Biochemist: The surface this nanobody covers is mostly helical: a greasy, partly aromatic patch flanked by acidic side chains, with a short polar loop along one edge. It belongs to a HigA family addiction module antidote protein from Pseudomonadota, the antitoxin half of a toxin–antitoxin pair. Here are the two chains, each numbered sequentially from its first residue.

Target: MHMHNPAHPGEILKDWLDDLDQTIAGFADRIDVSRTTMSKIINGHSRVTADVDLRLAAALGTTEGYWLRIQTQRDLWEAKQQARPNIQRLALAA

Starting nanobody: EVQLVESGGGVVQPGGSLRLSCVASRISFGDFVMAWYRQTPGNQRDWLATIFALGITYYADSVKGRFTVSRDNAKNTVYLQMNSLRPEDTALYYCRDMPYDYWGQGTLVTVSS

Structural biologist: On the target, Trp16, Leu20, Leu60, Tyr66 and Ile70 supply the greasy part, Asp15 and Asp19 the acids, and Gly61, Thr62 and Thr63 the loop. In the starting model, the binder's CDR1 reaches Tyr66 and Arg69, CDR2 covers the loop, and CDR3 lies over Trp16. One caution: the structures and every effect on binding we discuss come from computation, not from a bench experiment.

Biochemist: Start with a double mutant, D31P/P99L, one edit in CDR1 and one in CDR3. What's the binding verdict on it?

Structural biologist: Unfavorable: much weaker binding is predicted, so the starting design remains the running best. Its Asp31 hydrogen-bonds to target Thr63, touches Tyr66 and forms a salt bridge with Arg69, while Pro99 rests against Trp16 and Tyr66. The mutant has no reliable modelled pose, so its new contacts are unknown. Proline carries no charge to offer Arg69, which may contribute, but the pair can't be split here.

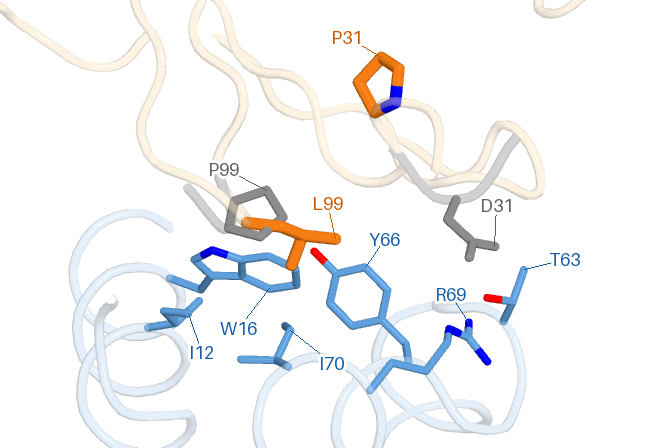
D31P and P99L laid onto the earlier design's pose, old side chains gray and new ones orange, with target residues including Trp16, Thr63, Tyr66 and Arg69 in blue. These views use one predicted model apiece and draw its polar contacts as dashes; the text counts only contacts that most of the models share.

Biochemist: Next, D31S/I56L, in CDR1 and CDR2. Is binding lost with this mutant?

Structural biologist: Yes, binding is predicted to decline, and the running best stands. Asp31 has the same three partners as before, Thr63, Tyr66 and Arg69, whereas Ile56 only grazes Leu60 and Gly61. The model can't place the mutant with confidence. Serine is small and uncharged, so it can't replace the salt bridge to Arg69. That is a plausible reason, though I56L hasn't been tested separately.

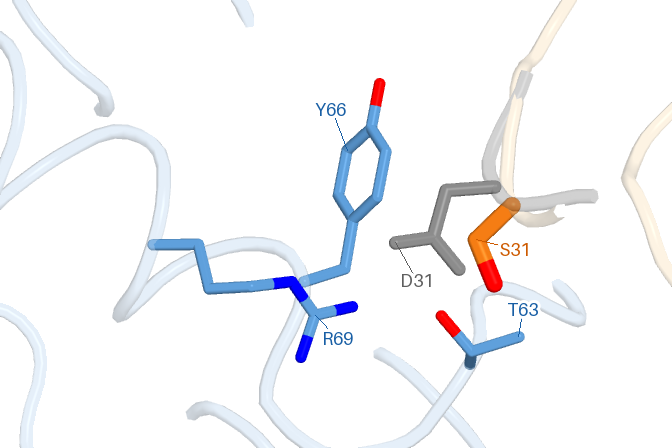
D31S laid onto the earlier design's pose, with target residues Thr63, Tyr66 and Arg69.

Biochemist: If V33Y/M98W were made, putting aromatics into CDR1 and CDR3, would binding to the target suffer?

Structural biologist: Yes, it would be expected to suffer, and neither edit is kept. In the running best, Val33 sits against target Trp16 and Tyr66, and Met98 also touches Trp16. The new side chains have no dependable placement. Both are much bulkier than the ones they replace, so crowding around Trp16 is a possible cause, with no way to tell which edit matters more.

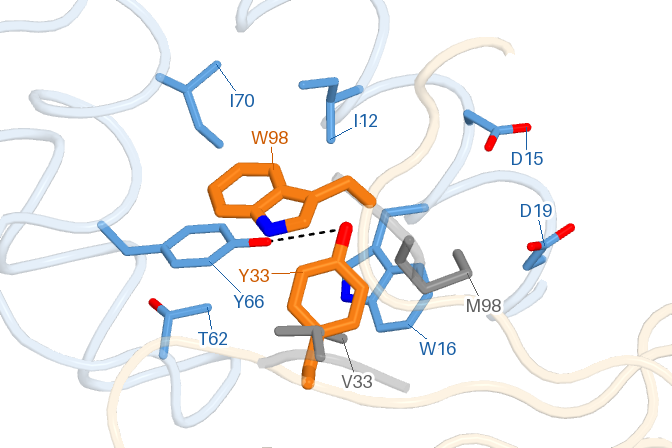
V33Y and M98W, with target residues including Asp15, Trp16, Asp19 and Tyr66.

Biochemist: Now two CDR2 edits together, F52I/L54E. What is the expected binding outcome?

Structural biologist: Probably unchanged binding, so the running best keeps Phe52 and Leu54. Phe52 covers Trp16, Leu60, Gly61 and Thr62; Ile52 holds only Trp16 and Thr62. Leu54 loses its contacts with Gly61 and Thr62, including a backbone-to-backbone hydrogen bond with Gly61, and Glu54 has no steady partner. Elsewhere, Tyr58 swaps a hydrogen bond to the backbone of Ala59 for one to that of Leu60, and Pro99 gains Ile70. Those shifts may offset the losses.

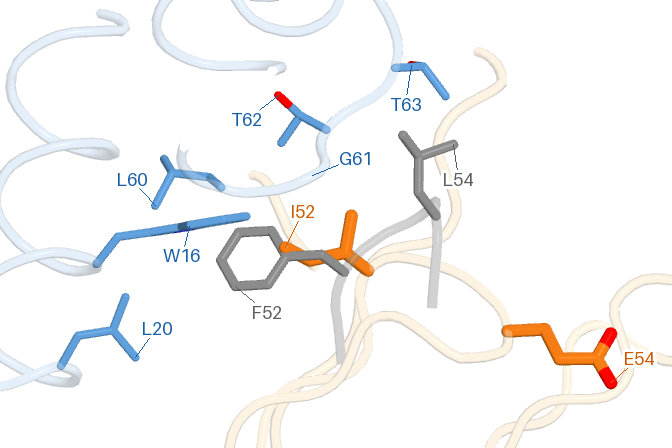
F52I and L54E, with target residues including Trp16, Leu60, Gly61 and Thr62.

Biochemist: Take P99L alone, in CDR3. What's the binding verdict?

Structural biologist: Unfavorable: weaker binding is predicted, and Pro99 stays. It lies against Trp16 and Tyr66 on the target, and the model gives no trustworthy position for Leu99. Leucine is hydrophobic too, so the contacts don't really explain the drop. Since D31P/P99L was predicted to do even worse, D31P probably adds harm of its own.

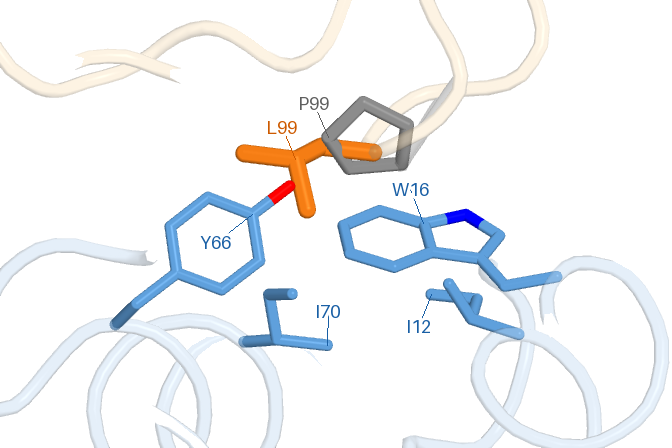
P99L laid onto the earlier design's pose, with target residues Ile12, Trp16, Tyr66 and Ile70.

Biochemist: Another single edit in CDR3, R96Q. Is binding lost?

Structural biologist: Yes, a large decline is predicted, and Arg96 is retained. It makes a salt bridge with the target's Asp15. Glutamine is polar but neutral, so it can't make that charge pairing, and the mutant's pose is unreliable. With only one residue altered, the predicted loss belongs to this position, and losing the positive charge is the likeliest reason.

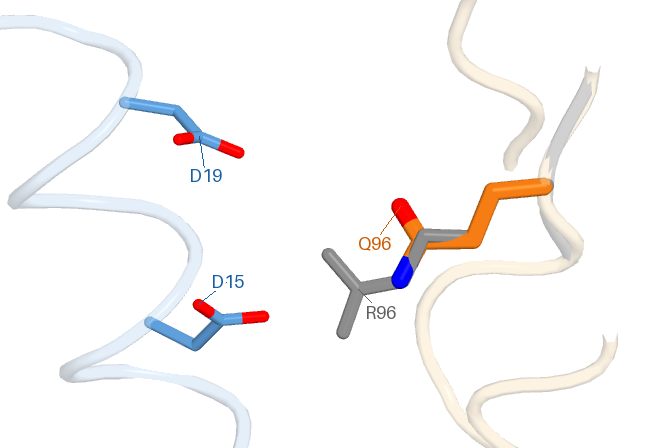
R96Q laid onto the earlier design's pose, with target residues Asp15 and Asp19.

Biochemist: If Y58K/Y100D were made, in CDR2 and CDR3, would binding to the target suffer?

Structural biologist: Yes, it would be predicted to suffer badly; the running best is unchanged. Tyr58 lies on Leu20 and hydrogen-bonds to the backbone of Ala59, while Tyr100 hydrogen-bonds to Gln73. We have no confident view of what replaces those contacts. A charged lysine is a poor match for greasy Leu20, which may be part of the story, but this mutant can't divide the blame.

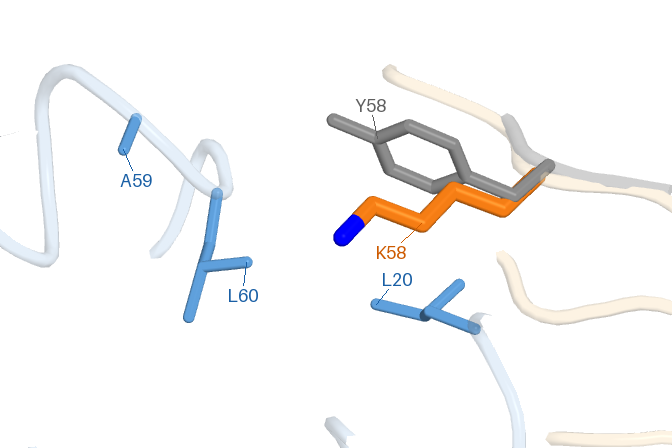
Y58K laid onto the earlier design's pose, with target residues Leu20, Ala59 and Leu60.

Biochemist: D31H/R96D changes both of the binder's salt-bridging residues. What is the expected binding outcome?

Structural biologist: Probably greatly diminished binding, so Asp31 and Arg96 both remain. Asp31 pairs with Arg69 and also meets Thr63 and Tyr66; Arg96 pairs with Asp15. The mutant's arrangement can't be modelled reliably. Asp96 would put a negative charge where the partner is also negative, so repulsion is a reasonable inference. How much D31H adds is unclear.

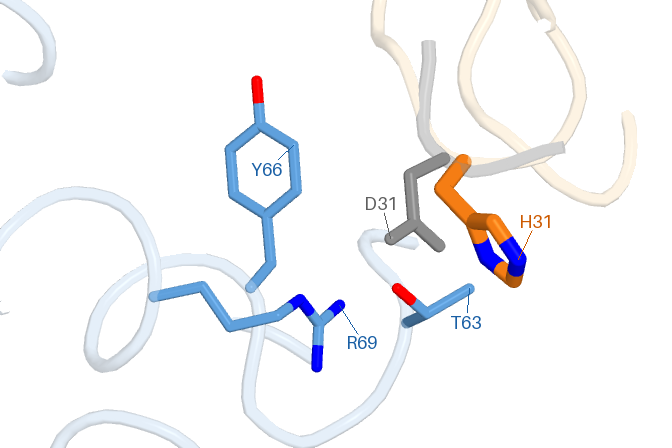
D31H laid onto the earlier design's pose, with target residues Thr63, Tyr66 and Arg69.

Biochemist: What's the binding verdict on Y58F/P99L, which joins a CDR2 edit to the CDR3 change we saw earlier?

Structural biologist: Unfavorable: weaker binding is predicted, and neither edit is adopted. Tyr58 touches Leu20 and hydrogen-bonds to Ala59's backbone; Pro99 covers Trp16 and Tyr66. The new pose is uncertain. Phenylalanine lacks the hydroxyl needed for that hydrogen bond, but P99L alone was already predicted to weaken binding, so this result doesn't show that Y58F is harmful.

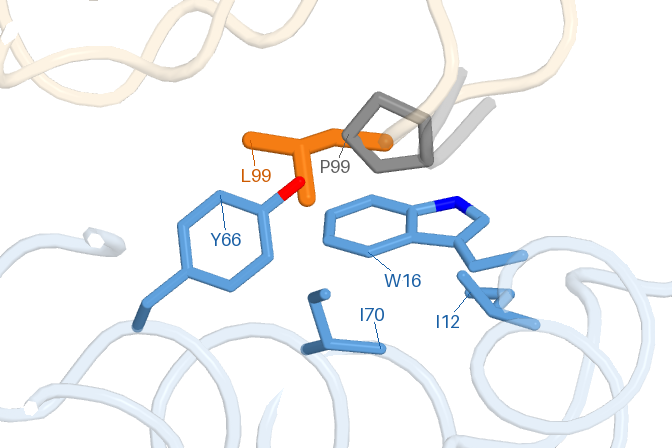
P99L laid onto the earlier design's pose, with target residues Ile12, Trp16, Tyr66 and Ile70.

Biochemist: Back to a single CDR3 edit, M98K. Is binding lost?

Structural biologist: No, a gain is predicted, and M98K is carried forward into a new running best. Met98 touched only Trp16. Lys98 keeps that contact and adds salt bridges with Asp15 and Asp19. A positive charge beside two acids is a natural match, and as this is the sole edit, the predicted improvement is its own.

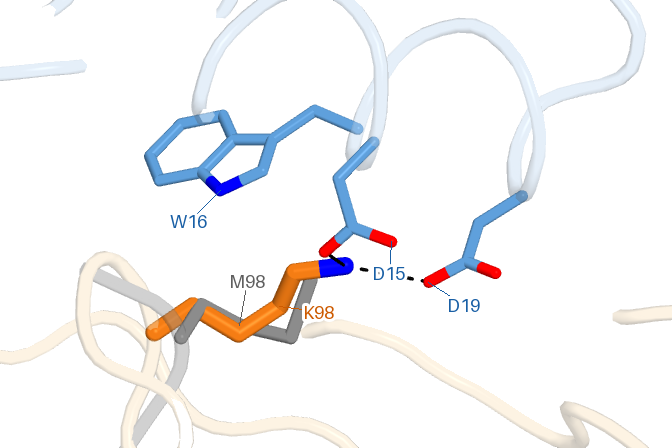
M98K, with target residues Asp15, Trp16 and Asp19.

Biochemist: With Lys98 in place, if V33A were made in CDR1, would binding to the target suffer?

Structural biologist: Yes, it would be expected to suffer, so Val33 stays. It contacts Trp16 and Tyr66, two large aromatics on the target. Alanine is hydrophobic as well but smaller, and probably covers less of them. The model doesn't settle on a pose for the mutant, so that remains an inference, though the predicted loss does trace to this one edit.

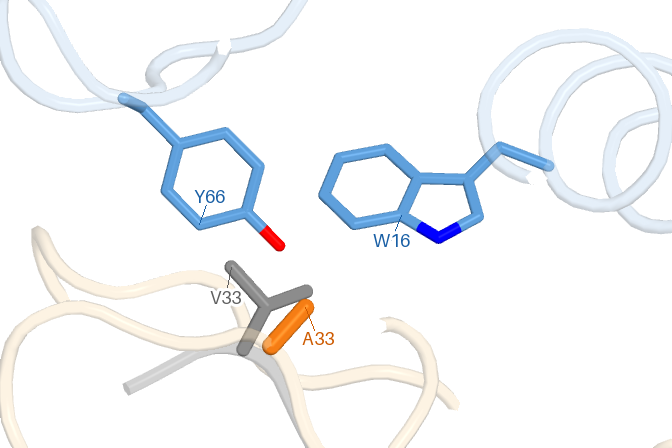
V33A, with target residues Trp16 and Tyr66.

Biochemist: D31Q/P99I again pairs CDR1 with CDR3. What is the expected binding outcome?

Structural biologist: Probably diminished binding, and the running best holds. This time the contacts are visible. Gln31 still touches Tyr66 but loses the hydrogen bond to Thr63 and, being neutral, the salt bridge with Arg69. Pro99, which now meets Ile12, Tyr66 and Ile70, gives way to an isoleucine touching only Ile12. Val33 loses Tyr66, Leu54 trades its backbone hydrogen bond with Gly61 for contact with Thr63, and Tyr100 loses Gln73. The two edits can't be weighed separately.

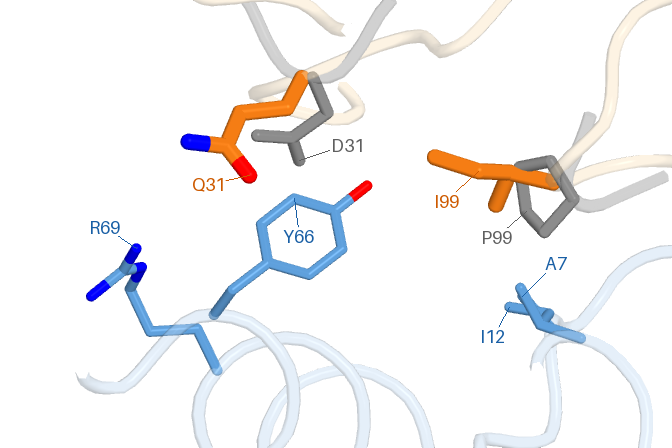
D31Q and P99I, with the old binder laid onto the new pose and target residues including Ile12, Tyr66 and Arg69.

Biochemist: Y100D/Y102F sits toward the end of CDR3. What's the binding verdict?

Structural biologist: Indifferent: no real change is predicted, and both tyrosines stay. Tyr100 gives up its hydrogen bond to Gln73, and Asp100 finds no steady partner. Tyr102 had only a marginal contact with Met3, and Phe102 has none worth counting. The Gln73 hydrogen bond therefore seems to add little. That also hints that Y58K did most of the harm in Y58K/Y100D, though that mutant still had Met98.

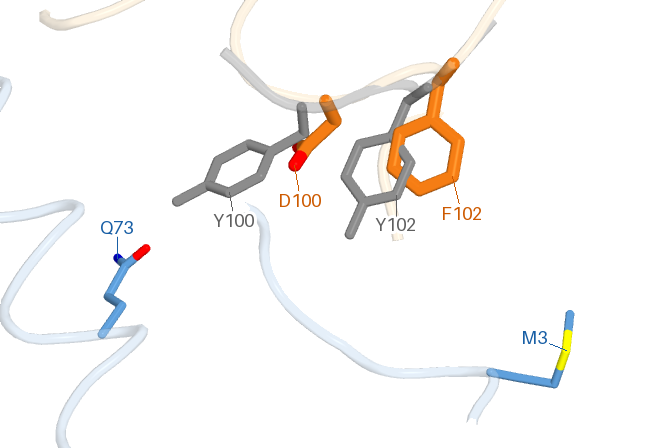
Y100D and Y102F, with target residues Met3 and Gln73.

Biochemist: P99L on its own once more, now beside Lys98. Is binding lost?

Structural biologist: No, it's predicted to hold steady, and the running best keeps Pro99. Proline touches Ile12, Tyr66 and Ile70, while Leu99 retains only Ile70. Beside Met98, the same edit was predicted to weaken binding, so its effect appears to depend on its surroundings. The contacts don't say why.

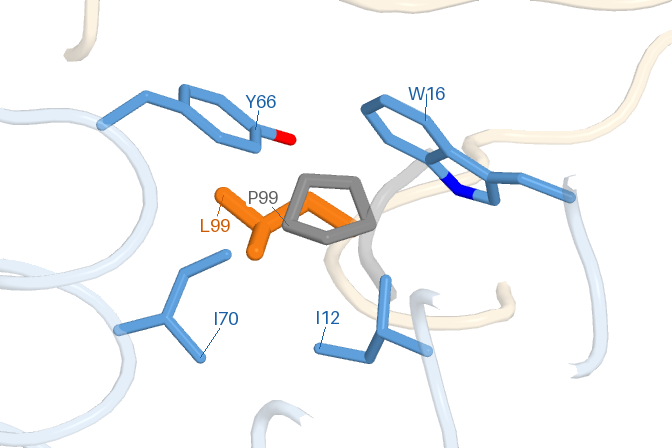
P99L, with target residues Ile12, Trp16, Tyr66 and Ile70.

Biochemist: If F52Y/Y58F were made, both in CDR2, would binding to the target suffer?

Structural biologist: Yes, severely, according to the prediction, and neither edit is kept. Phe52 spans Trp16, Leu60, Gly61 and Thr62, and Tyr58 now contacts only Leu20. The mutant has no confident pose. Tyr52 brings a polar hydroxyl to a largely greasy site, which may be unwelcome, but the two edits are still entangled.

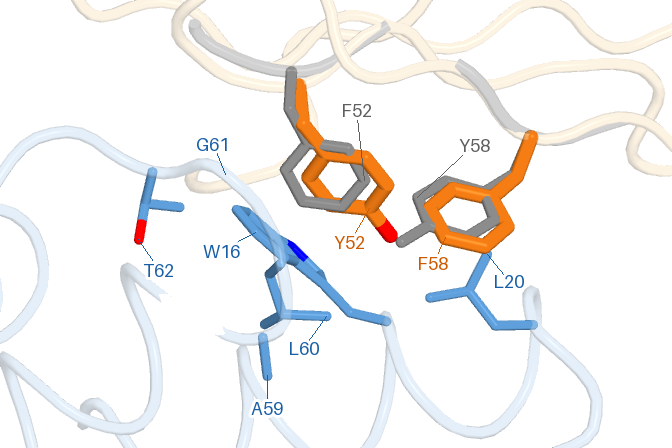
F52Y and Y58F laid onto the earlier design's pose, with target residues including Trp16, Leu20, Leu60 and Gly61.

Biochemist: Keep Y58F but change its partner: F52V/Y58F. What is the expected binding outcome?

Structural biologist: Probably improved binding, and both edits enter the running best. Val52 holds Trp16 and Gly61 but drops Leu60 and Thr62, while Phe58 keeps Leu20 and picks up Leu60. There are costs: Asp31 loses its hydrogen bond to Thr63, and Leu54 loses its contacts with Gly61. Perhaps the smaller valine makes room for Phe58. Both mutants carry Y58F, so the contrast between them lies at position 52, where valine is predicted to do far better than tyrosine.

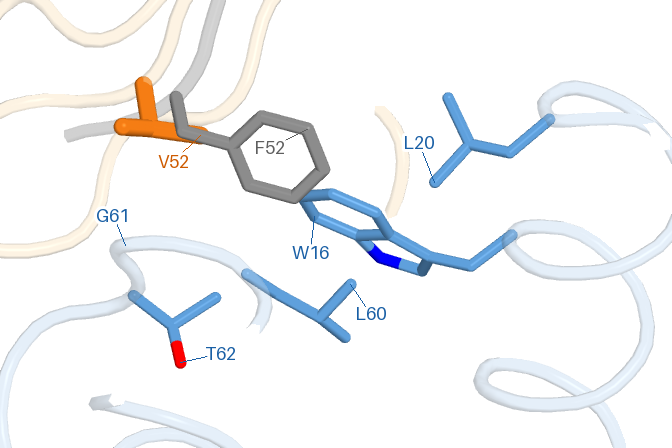
F52V, with target residues including Trp16, Leu20, Leu60 and Gly61.

Biochemist: From there, V33I/V52N, in CDR1 and CDR2. What's the binding verdict?

Structural biologist: Unfavorable: much weaker binding is predicted, so both valines stay. Ile33 keeps Trp16 and Tyr66. Asn52 gains hydrogen bonds to the backbones of Leu60 and Gly61 but loses Trp16, and Asp31 regains Thr63. More hydrogen bonds, then, don't rescue this mutant. Polar asparagine suits Trp16 less well than valine does, so V52N is the likelier culprit, though that isn't isolated.

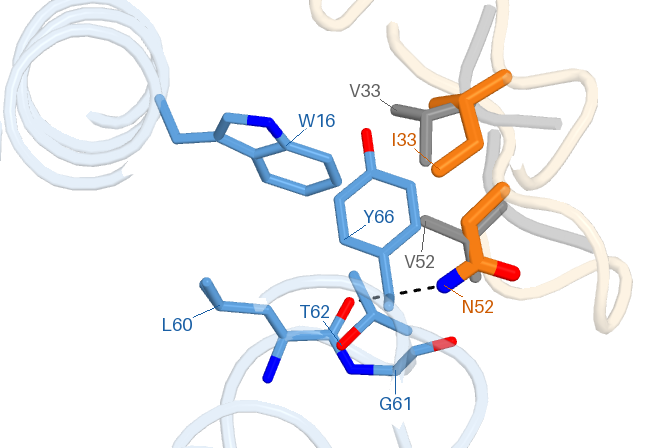
V33I and V52N, with target residues including Trp16, Leu60, Gly61 and Tyr66.

Biochemist: A53Q/P99L joins a CDR2 edit to the familiar CDR3 one. Is binding lost?

Structural biologist: No, it's predicted to be gained, and both edits are carried forward. Ala53 scarcely met Thr63; Gln53 reaches both Thr63 and Tyr66. Leu99 contacts Ile70 where Pro99 had Tyr66, and Asp31 lets go of Tyr66. The longer glutamine probably helps simply by reaching more of the target. P99L alone was predicted neutral beside Lys98, which points the same way, but positions 52 and 58 have changed since then.

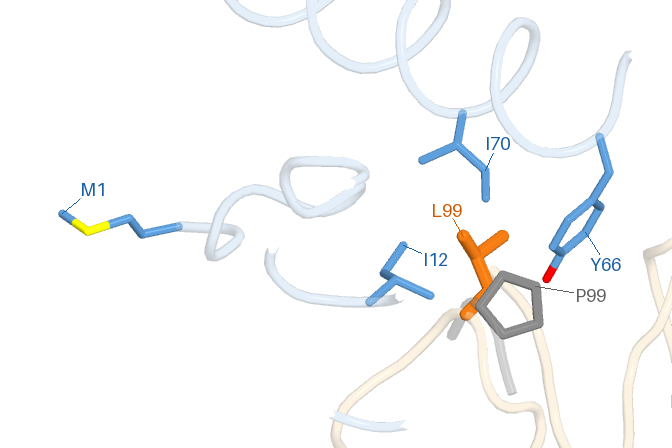
P99L, with target residues Met1, Ile12, Tyr66 and Ile70.

Biochemist: And if F32A/I56T were made, in CDR1 and CDR2, would binding to the target suffer?

Structural biologist: No, it would be predicted to improve, and both edits join the running best. Neither does so through obvious contacts of its own: position 32 has no steady partner before or after, and position 56 only skims the loop at Gly61, with Leu60 added for threonine. The visible gain is at Gln53, which now hydrogen-bonds to both the side chain and the backbone of Thr63. Why these edits would bring that about isn't clear, nor is which one matters.

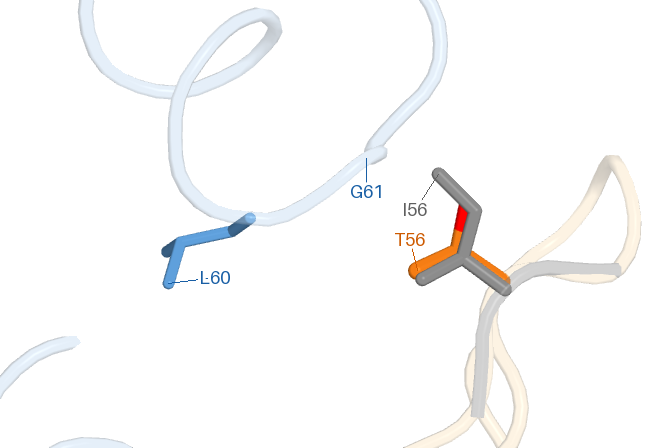
I56T, with target residues Leu60 and Gly61.

Biochemist: So which design finishes on top?

Structural biologist: This last one, predicted to bind far better than the starting nanobody. It carries F32A, F52V, A53Q, I56T, Y58F, M98K and P99L.

Final nanobody: EVQLVESGGGVVQPGGSLRLSCVASRISFGDAVMAWYRQTPGNQRDWLATIVQLGTTFYADSVKGRFTVSRDNAKNTVYLQMNSLRPEDTALYYCRDKLYDYWGQGTLVTVSS

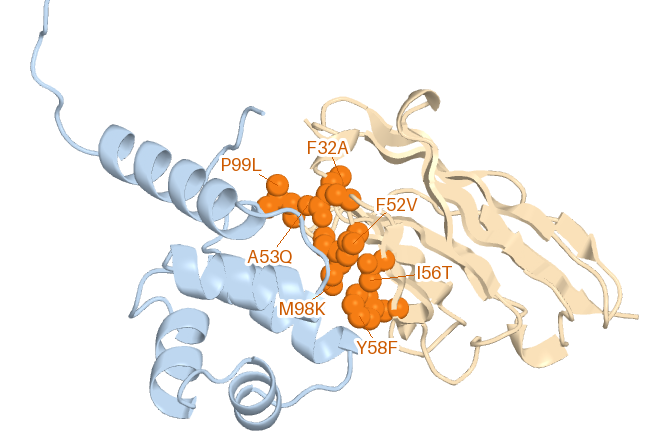
The whole final complex, target pale blue and binder pale orange, with the side chains that differ from the start as orange spheres.

Biochemist: What does this target want from a binder, then?

Structural biologist: The predictions favor matched charge first. Keep Arg96 facing Asp15, and put lysine at 98 to meet Asp15 and Asp19; these are the best-isolated lessons. Keep Asp31 for Arg69 and Thr63. Proline, serine, histidine and glutamine there all accompany predicted losses, though always alongside a second edit.

Around Trp16, they favor compact hydrophobic side chains: valine at 33, where alanine alone is predicted to be worse, and valine at 52, where mutants with tyrosine or asparagine fare far worse. At 58, an aromatic suits Leu20 and Leu60. Phenylalanine works beside Val52, while lysine appears in a mutant predicted to be much weaker.

At the loop, glutamine at 53 looks useful for Thr63, though it arrived with P99L. Leucine at 99 depends on its neighbors: unfavorable beside Met98, tolerated beside Lys98. Alanine at 32 and threonine at 56 come as an unexplained pair. Tyr100 and Tyr102 seem to leave room for change.

What to avoid is losing or reversing the charges that face Asp15 and Arg69, placing polar groups against Trp16, and judging a mutant by its number of hydrogen bonds.